# A nanobody against the outer-membrane lipoprotein carrier protein

The target, the outer-membrane lipoprotein carrier protein: MKKFLFSLCLLSSTVLASPQSELTERLNQNAGFEAGFTQKVLSPEGDVLMQGEGDVKILRPNLFRWHTQTPDENLLVTDGNTLWYYNPFVEQVTLMGLEKATTQTPFVLLTRNKASDWDNYSVSQNGDAFTVSPKADSAVKSEFIVRIQENGKVTGFSVVEQDGQRSDFDFTKFEAKKPAKDNFTFAIPDGVDIDDQR

The starting nanobody: QVQLVESGGGLVQAGGSLRLSCAASGSIFGIKAMGWYRQAPGKQRELVAAIYSDGSTDYADSVKGRFTISRDNAKNTVYLQMNSLKPGDTAVYYCNLRAKDFYFDVNYWGQGTQVTVSS

Predicted starting complex, target first:
């Protein structure tokens, strides 16, 4: 009789997804979303270096629009093949292939939907916070923290640089929806300098 | 917003010297390089000299031994000492700053300063 009670407890304790599988499942709850965000850039000592705000649109797989409005406007857009980074103040656009861009902009991982997308990372979990650490030989040296609820609501994320500088993004007005695909294209304005790194 | 202000251009006779200055202001993170480019009428903009974050320098072949780039880190200011000037050095000289912006490298440009070398 005592052994059958322990068997019930073991069944209860053996139903745990890995942190990587849980993160993937939560991300896949929604095909896409829109949100506002606030940003803080923190020194390694915890001093606020910069604050900003903007909005984000995501449509899985691999479609991403990130619009920073303050303090300095910029626009990051990908159509799943090309990534555009537009800085209107300097009138410059940078073009990059999506695979190279992923190593430089780890938050593009929010658009991924396959378990294999995480093969080069170690994922740990503390509640709704998932820490995504690149493996030792990765070209990416930044740590990435995603805050995502069981229902797939992304509440924010953080990027921790090798020197300890930290960027914290808090999402506001989160809406699970499929943004129209024309949000994920970019027409290069006349007269901008093009830095094509594809 | 990052801004670059050049000064020190002007008219000089061949064999003379000029010192260009470029001060960078604004919120600047992750400076990779500062330097000078020049553009003569009808020509492409070309690198003159660069100084990198590790202190190493790079010069166009046409100015080696005559021009010296230096930087004052405390002021985010780059200098170009131009000695033994030739009429072929006549151009608009542009300050350039390459820095990290978000997760990308961005090039900032000054408005340019005219250098005219008379024979």
């Amino acid at each position: 009789m005592k052994k059958f009670l322990f068997s019930l407890c073991l069944l209860s304790s053996t139903v745990l997804a890995s942190p990587q599988s849980e993160l993937t499942e939560r991300l896949n709850q929604n095909a896409g979303f829109e949100a506002g965000f606030t940003q803080k850039v923190l020194s390694p000592e915890g001093d606020v270096l910069m604050q900003g705000e903007g909005d984000v649109k995501i449509l899985r797989p691999n479609l991403f629009r990130w619009h920073t409005q303050t303090p300095d406007e910029n626009l990051l857009v990908t159509d799943g093949n090309t990534l555009w980074y537009y800085n209107p103040f300097v009138e410059q656009v940078t073009l990059m292939g999506l695979e190279k861009a992923t190593t430089q902009t780890p938050f593009v991982l929010l658009t991924r939907n396959k378990a294999s997308d995480w093969d080069n990372y170690s994922v740990s979990q503390n509640g709704d916070a998932f820490t995504v650490s690149p493996k030792a030989d990765s070209a990416v040296k930044s740590e990435f923290i995603v805050r995502i609820q069981e229902n797939g609501k992304v509440t924010g994320f953080s990027v921790v640089e090798q020197d300890g500088q930290r960027s914290d993004f808090d999402f506001t007005k989160f809406e699970a929806k499929k943004p129209a695909k024309d949000n994920f294209t970019f027409a290069i304005p006349d007269g901008v300098d093009i830095d094509d790194q594809r | 917003q990052v801004q670059l202000v050049e000064s020190g251009g002007g008219l000089v006779q061949a064999g003379g010297s000029l010192r260009l200055s470029c001060a960078a202001s604004g919120s600047i993170f992750g400076i990779k390089a500062m330097g000078w480019y020049r553009q003569a009428p009808g020509k492409q903009r070309e690198l003159v000299a660069a100084i990198y974050s590790d202190g190493s320098t790079d010069y166009a072949d046409s100015v080696k031994g005559r021009f010296t780039i230096s930087r004052d880190n405390a002021k985010n200011t780059v200098y170009l000492q131009m000695n033994s000037l030739k009429p072929g050095d006549t151009a608009v000289y542009y300050c350039n700053l390459r820095a990290k912006d978000f997760y990308f490298d961005v090039n900032y440009w000054g408005q340019g300063t005219q250098v005219t070398v008379s024979s």

The site spanned target strands bearing L76, L83, Y85 and M96, a stretch around T105 and F107, and loops carrying D72, F89 and D163. The nanobody met it mainly through CDR3, and is numbered sequentially here rather than by an antibody scheme. Nothing was measured: all structures and effects on binding were computed. Each variant was compared with the reference, the best design up to that point.

## CDR3 around the target's Y85

The first variant combined V106L and N107D, and the bottom line was poorer predicted binding. In the starting binder, V106 lay against the target's Y85, and the backbone of N107 hydrogen-bonded to the target's Q92. The variant could not be placed reliably on the target, so contacts could not explain the loss. Neither substitution was kept.

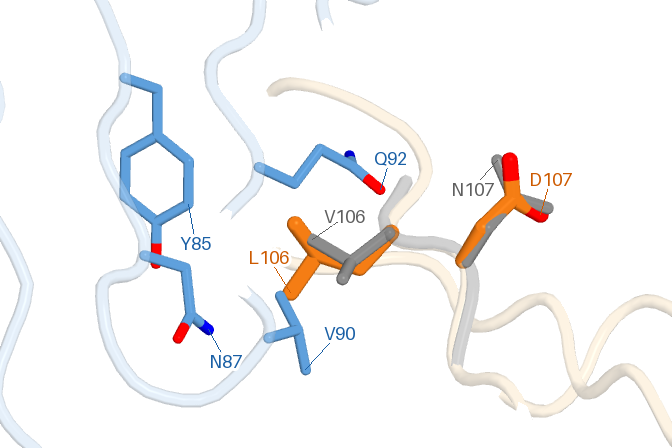
V106L and N107D, laid onto the earlier design's pose near Y85 and Q92, with old side chains gray, new ones orange and target residues blue. These views use one predicted model apiece and draw its polar contacts as dashes; the discussion ignores those that don't recur across predictions.

The binder bearing F104L and V106I was predicted to outperform the reference, and replaced it. Like the phenylalanine before it, L104 sat against the target's L76, L83 and M96, but it touched A101 instead of T105. I106 stayed on the target's Y85. Branched aliphatic side chains may have fitted this hydrophobic surface more snugly, although the credit belonged to the pair.

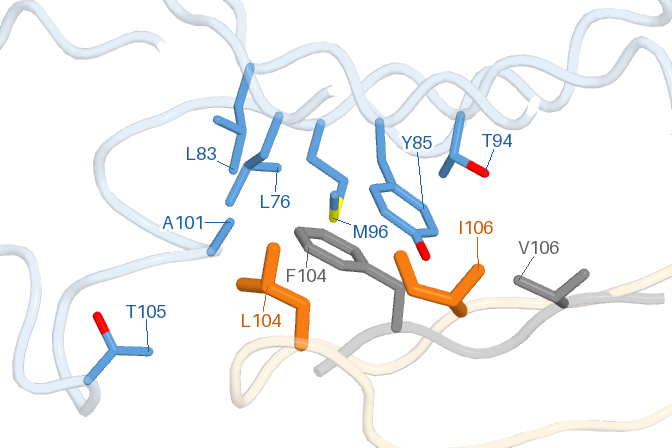
F104L and V106I with target residues L76, L83, Y85 and M96.

The S27K and Y108Q variant was a weaker predicted binder than the reference and was set aside. In CDR1, S27 had grazed the target's M50, P71 and D72, while lysine only grazed L49. In CDR3, Y108 had hydrogen-bonded to the target's Y85, whereas glutamine merely brushed N87, V90 and Q92. The binder's Y103 gained contact with the target's S167, but losing the link to Y85 plausibly mattered more.

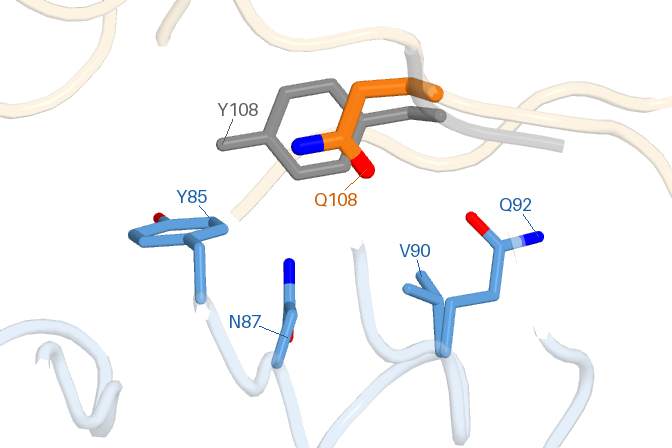
Y108Q with target residues Y85, N87, V90 and Q92.

Together, K100R and Y108F appeared beneficial to computed binding, and both were carried forward. Arginine preserved the lysine's salt bridge to the target's E161, and F108 rested against the target's Y85 instead of hydrogen-bonding to it. The binder's F102 and I106 picked up the target's Y85 and M96, respectively, while N107 lost a hydrogen bond to the target's D195. The tyrosine hydroxyl thus seemed dispensable when a ring remained.

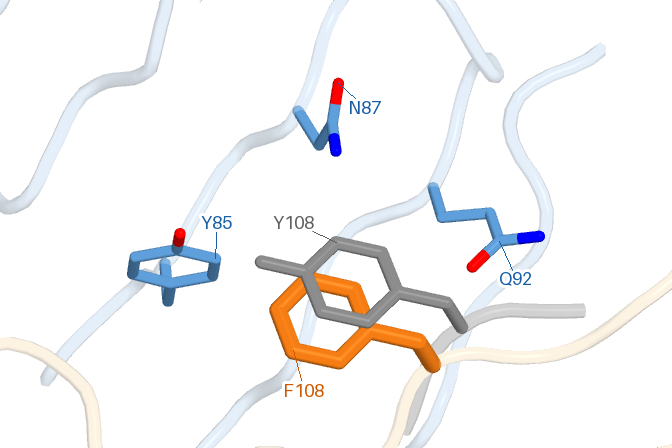
Y108F with target residues Y85, N87 and Q92.

## CDR1 and the tip of CDR3

When F29S was tried, modelled binding dropped, and the reference stood. F29 had covered the target's L49, M50 and Q165, but serine made only glancing contact with Q165. A small polar side chain probably left this nonpolar patch exposed, and a new hydrogen bond from the binder's R100 to the target's S142 did not compensate.

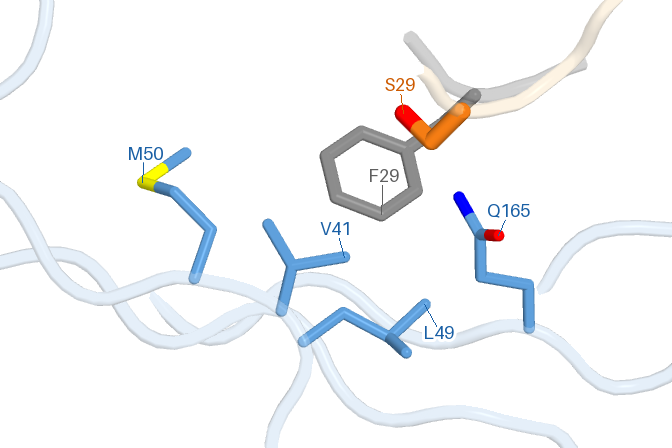
F29S with target residues L49, M50 and Q165.

Judged against the reference, G30R with F102N conferred improved predicted binding, and both were adopted. Glycine had made no lasting contact, whereas R30 lay along the target's E161 and formed a salt bridge with D163, a natural match for an acidic patch. Position 102 exchanged packing against the target's W66, L76 and Y85 for a hydrogen bond to N74. Next door, the binder's Y103 gained the target's F107 and F169. This variant alone could not separate the two contributions.

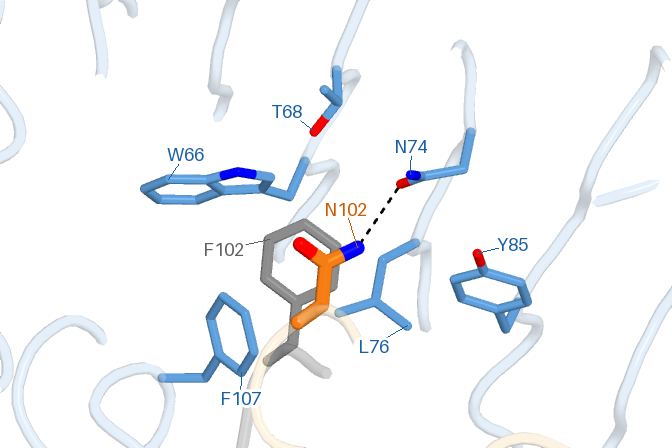
F102N with target residues W66, N74, L76 and Y85.

For F29M, the bottom line was improved predicted binding, giving a new reference. The phenylalanine, by then resting on the target's M50, gave way to a methionine resting on L49, and the binder's S27 settled against the target's P71. Taken with the serine result, this suggested that the position needed nonpolar reach, and that a flexible chain supplied it better than a rigid ring.

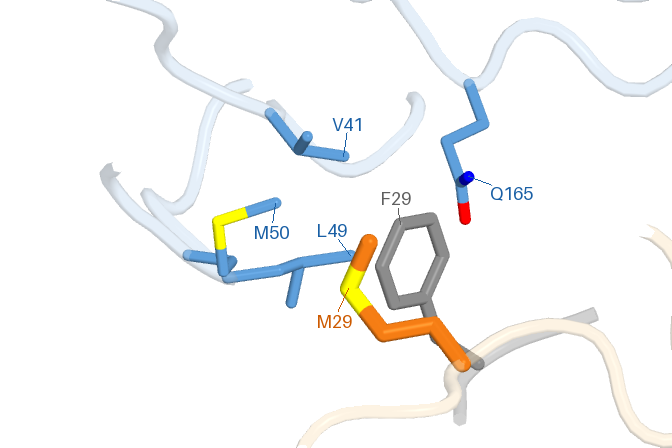
F29M with target residues V41, L49 and M50.

## CDR3 along the hydrophobic surface

The binder bearing L104R was predicted to underperform the reference by a wide margin and was discarded. Leucine had nestled among the target's L76, L83 and M96, while the arginine variant yielded no trustworthy pose. Burying a charge among nonpolar side chains is costly, which was the likely cause.

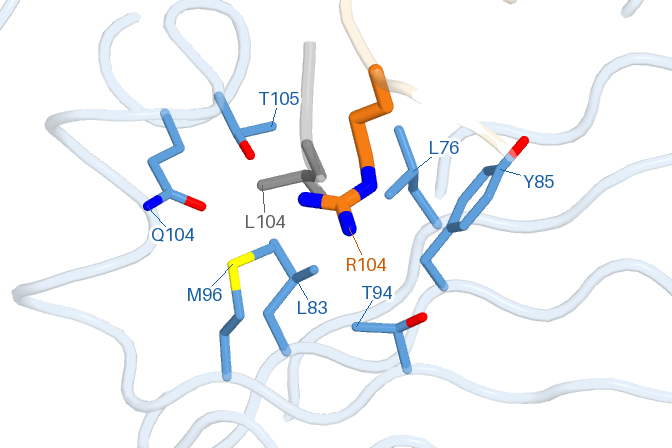
L104R with target residues L76, L83 and M96.

The N102F variant was a far weaker predicted binder than the reference, so asparagine stayed. The restored ring contacted the target's W66, F107 and F169 but gave up the hydrogen bond to N74. The binder's Y103 lost the target's F107, and its framework residues V2 and Q3 lost the target's D72 and F89. The ring may have competed with Y103 for space. This reversal showed that N102 mattered in its own right in this background.

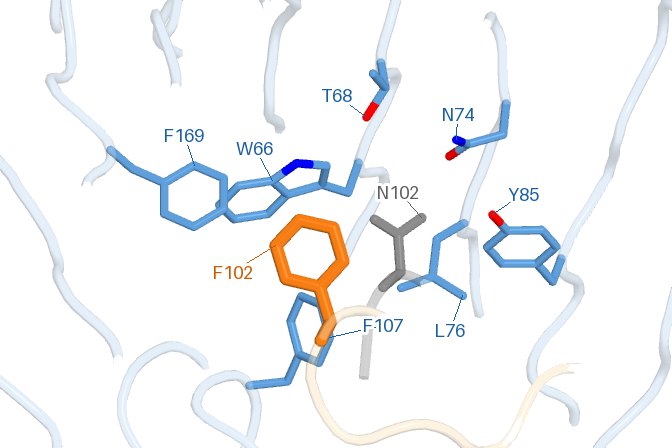
N102F with target residues W66, N74, F107 and F169.

L104Y with I106P appeared highly detrimental to computed binding, and neither was retained. L104 had occupied the target's L76, L83 and M96 patch, and I106 had leaned on Y85; no dependable pose emerged for their replacements. Tyrosine adds bulk and a hydroxyl, while proline restricts the backbone, so either might have upset the loop.

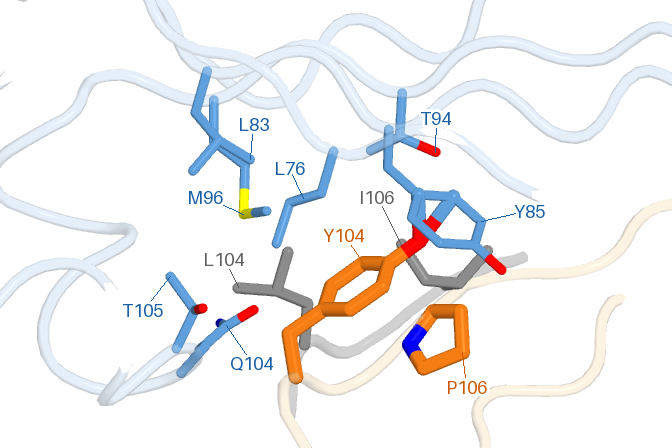
L104Y and I106P with target residues L76, L83, Y85 and M96.

With I106V, modelled binding dropped sharply, leaving the reference unchanged. Valine still touched the target's Y85, as isoleucine had, and added T94. However, the binder's F108 came off Y85, Q1 lost its hydrogen bond to the backbone of the target's E73, and V2 left the target's D72. Removing a single methyl group apparently altered how the whole binder sat.

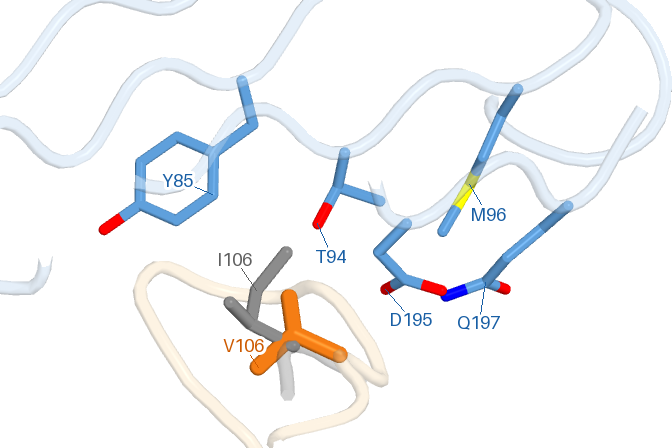
I106V with target residues Y85, T94 and M96.

Judged against the reference, N102F with F108Y conferred greatly diminished predicted binding and was dropped. F102 traded the hydrogen bond to the target's N74 for contact with W66, L76, Y85 and F107, and Y108 moved from the target's Y85 to V90. The binder's L104 and D105 gained contacts, but Q1, V2 and S27 each lost one with the target's P71–E73 loop. Since N102F alone had also fared badly, the effect of F108Y remained uncertain.

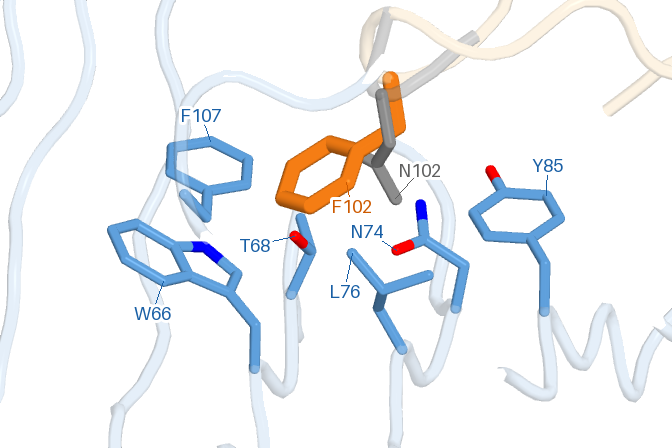
N102F with target residues W66, N74, L76, Y85 and F107.

The bottom line on I106L was much poorer predicted binding, and isoleucine was kept. Leucine maintained contact with the target's Y85 and added T94, but the pose shifted. Despite gains such as a salt bridge from the binder's R30 to the target's E161, the binder's Q1 lost its hold on the target's D72 and E73. As leucine and isoleucine are isomers, shape rather than hydrophobicity seemed decisive.

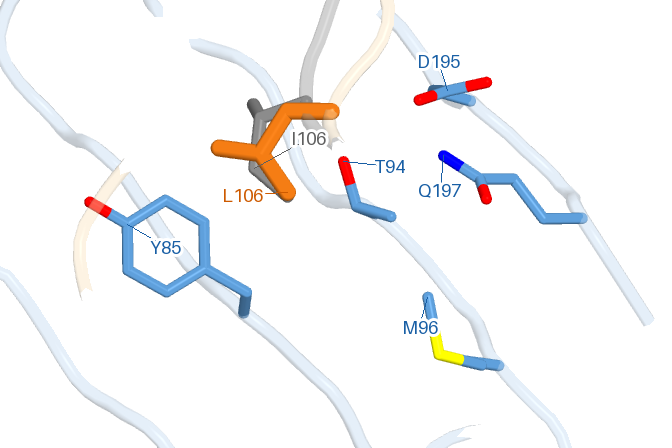
I106L with target residues Y85, T94 and M96.

The binder bearing N102T was predicted to fall far short of the reference and was not adopted. Threonine retained the hydrogen bond to the target's N74 and also touched F107, so the local contacts did not explain the result. Farther away, the binder's R100 and D105 gained hydrogen bonds to the target's Q104, while Q1, V2 and S27 lost contacts with the P71–E73 loop.

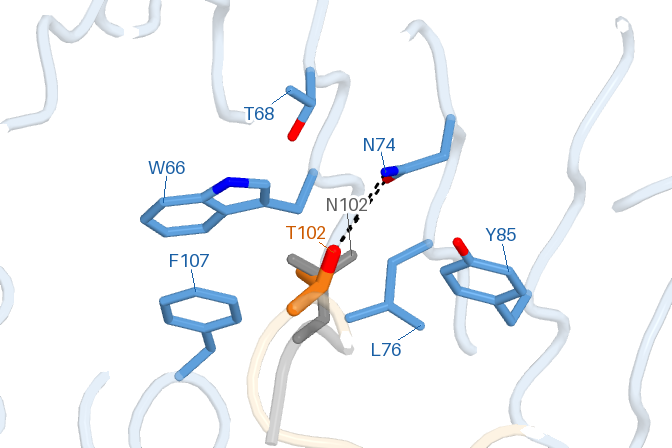
N102T with target residues T68, N74 and F107.

The Y103F variant was a much weaker predicted binder than the reference and was also set aside. Tyrosine had lain against the target's T105, P106, F107 and V159; phenylalanine kept F107 but otherwise turned to W66, F157 and F169. The binder's N102 gained a hydrogen bond to the target's T68, while Q1 and V2 lost their links to E73 and D72. Although no hydrogen bond was seen for the hydroxyl, it may have kept the ring from sliding into more hydrophobic surroundings.

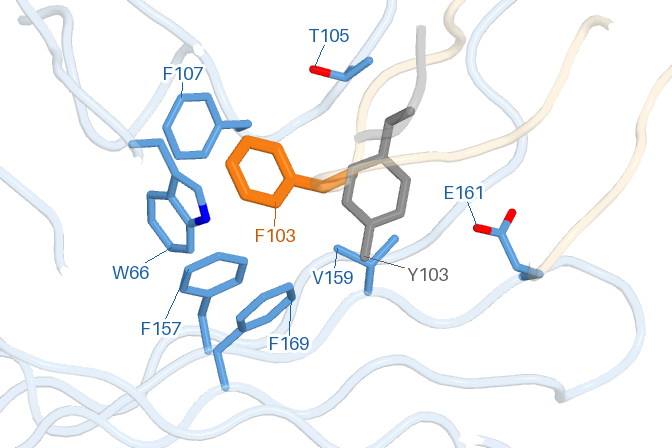
Y103F with target residues W66, T105, F107, V159 and F169.

## The whole interface

The best design was the reference established by F29M, which also carried G30R, K100R, F102N, F104L, V106I and Y108F. It had a confidently modelled interface and was predicted to bind far better than the starting nanobody.

Its sequence: QVQLVESGGGLVQAGGSLRLSCAASGSIMRIKAMGWYRQAPGKQRELVAAIYSDGSTDYADSVKGRFTISRDNAKNTVYLQMNSLKPGDTAVYYCNLRARDNYLDINFWGQGTQVTVSS

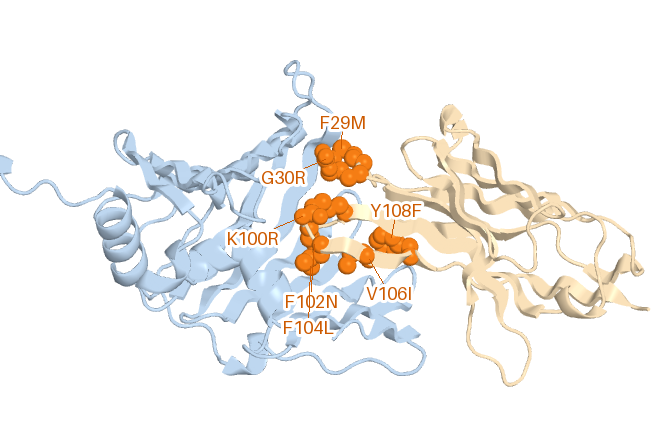
The final complex, with the target pale blue, the binder pale orange and side chains that differ from the start as orange spheres.

The predictions favored a precisely shaped CDR3: asparagine at 102 facing the target's N74, tyrosine at 103 against T105, P106, F107 and V159, and leucine at 104 among L76, L83 and M96. The target's Y85 was a hub, met by the binder's D101, an isoleucine at 106 and an aromatic ring at 108. In CDR1, they favored a flexible hydrophobic residue at 29 for the target's L49. Arginines at 30 and 100 suited the acidic E161 and D163 region, though neither was tested alone.

The predictions disfavored a positive charge at 104, a small polar residue at 29, phenylalanine or threonine at 102, and even conservative swaps at 103 and 106. They also favored keeping the binder's N-terminus against the target's D72, E73 and F89, since extra contacts in CDR3 repeatedly accompanied weaker predicted binding when that edge loosened.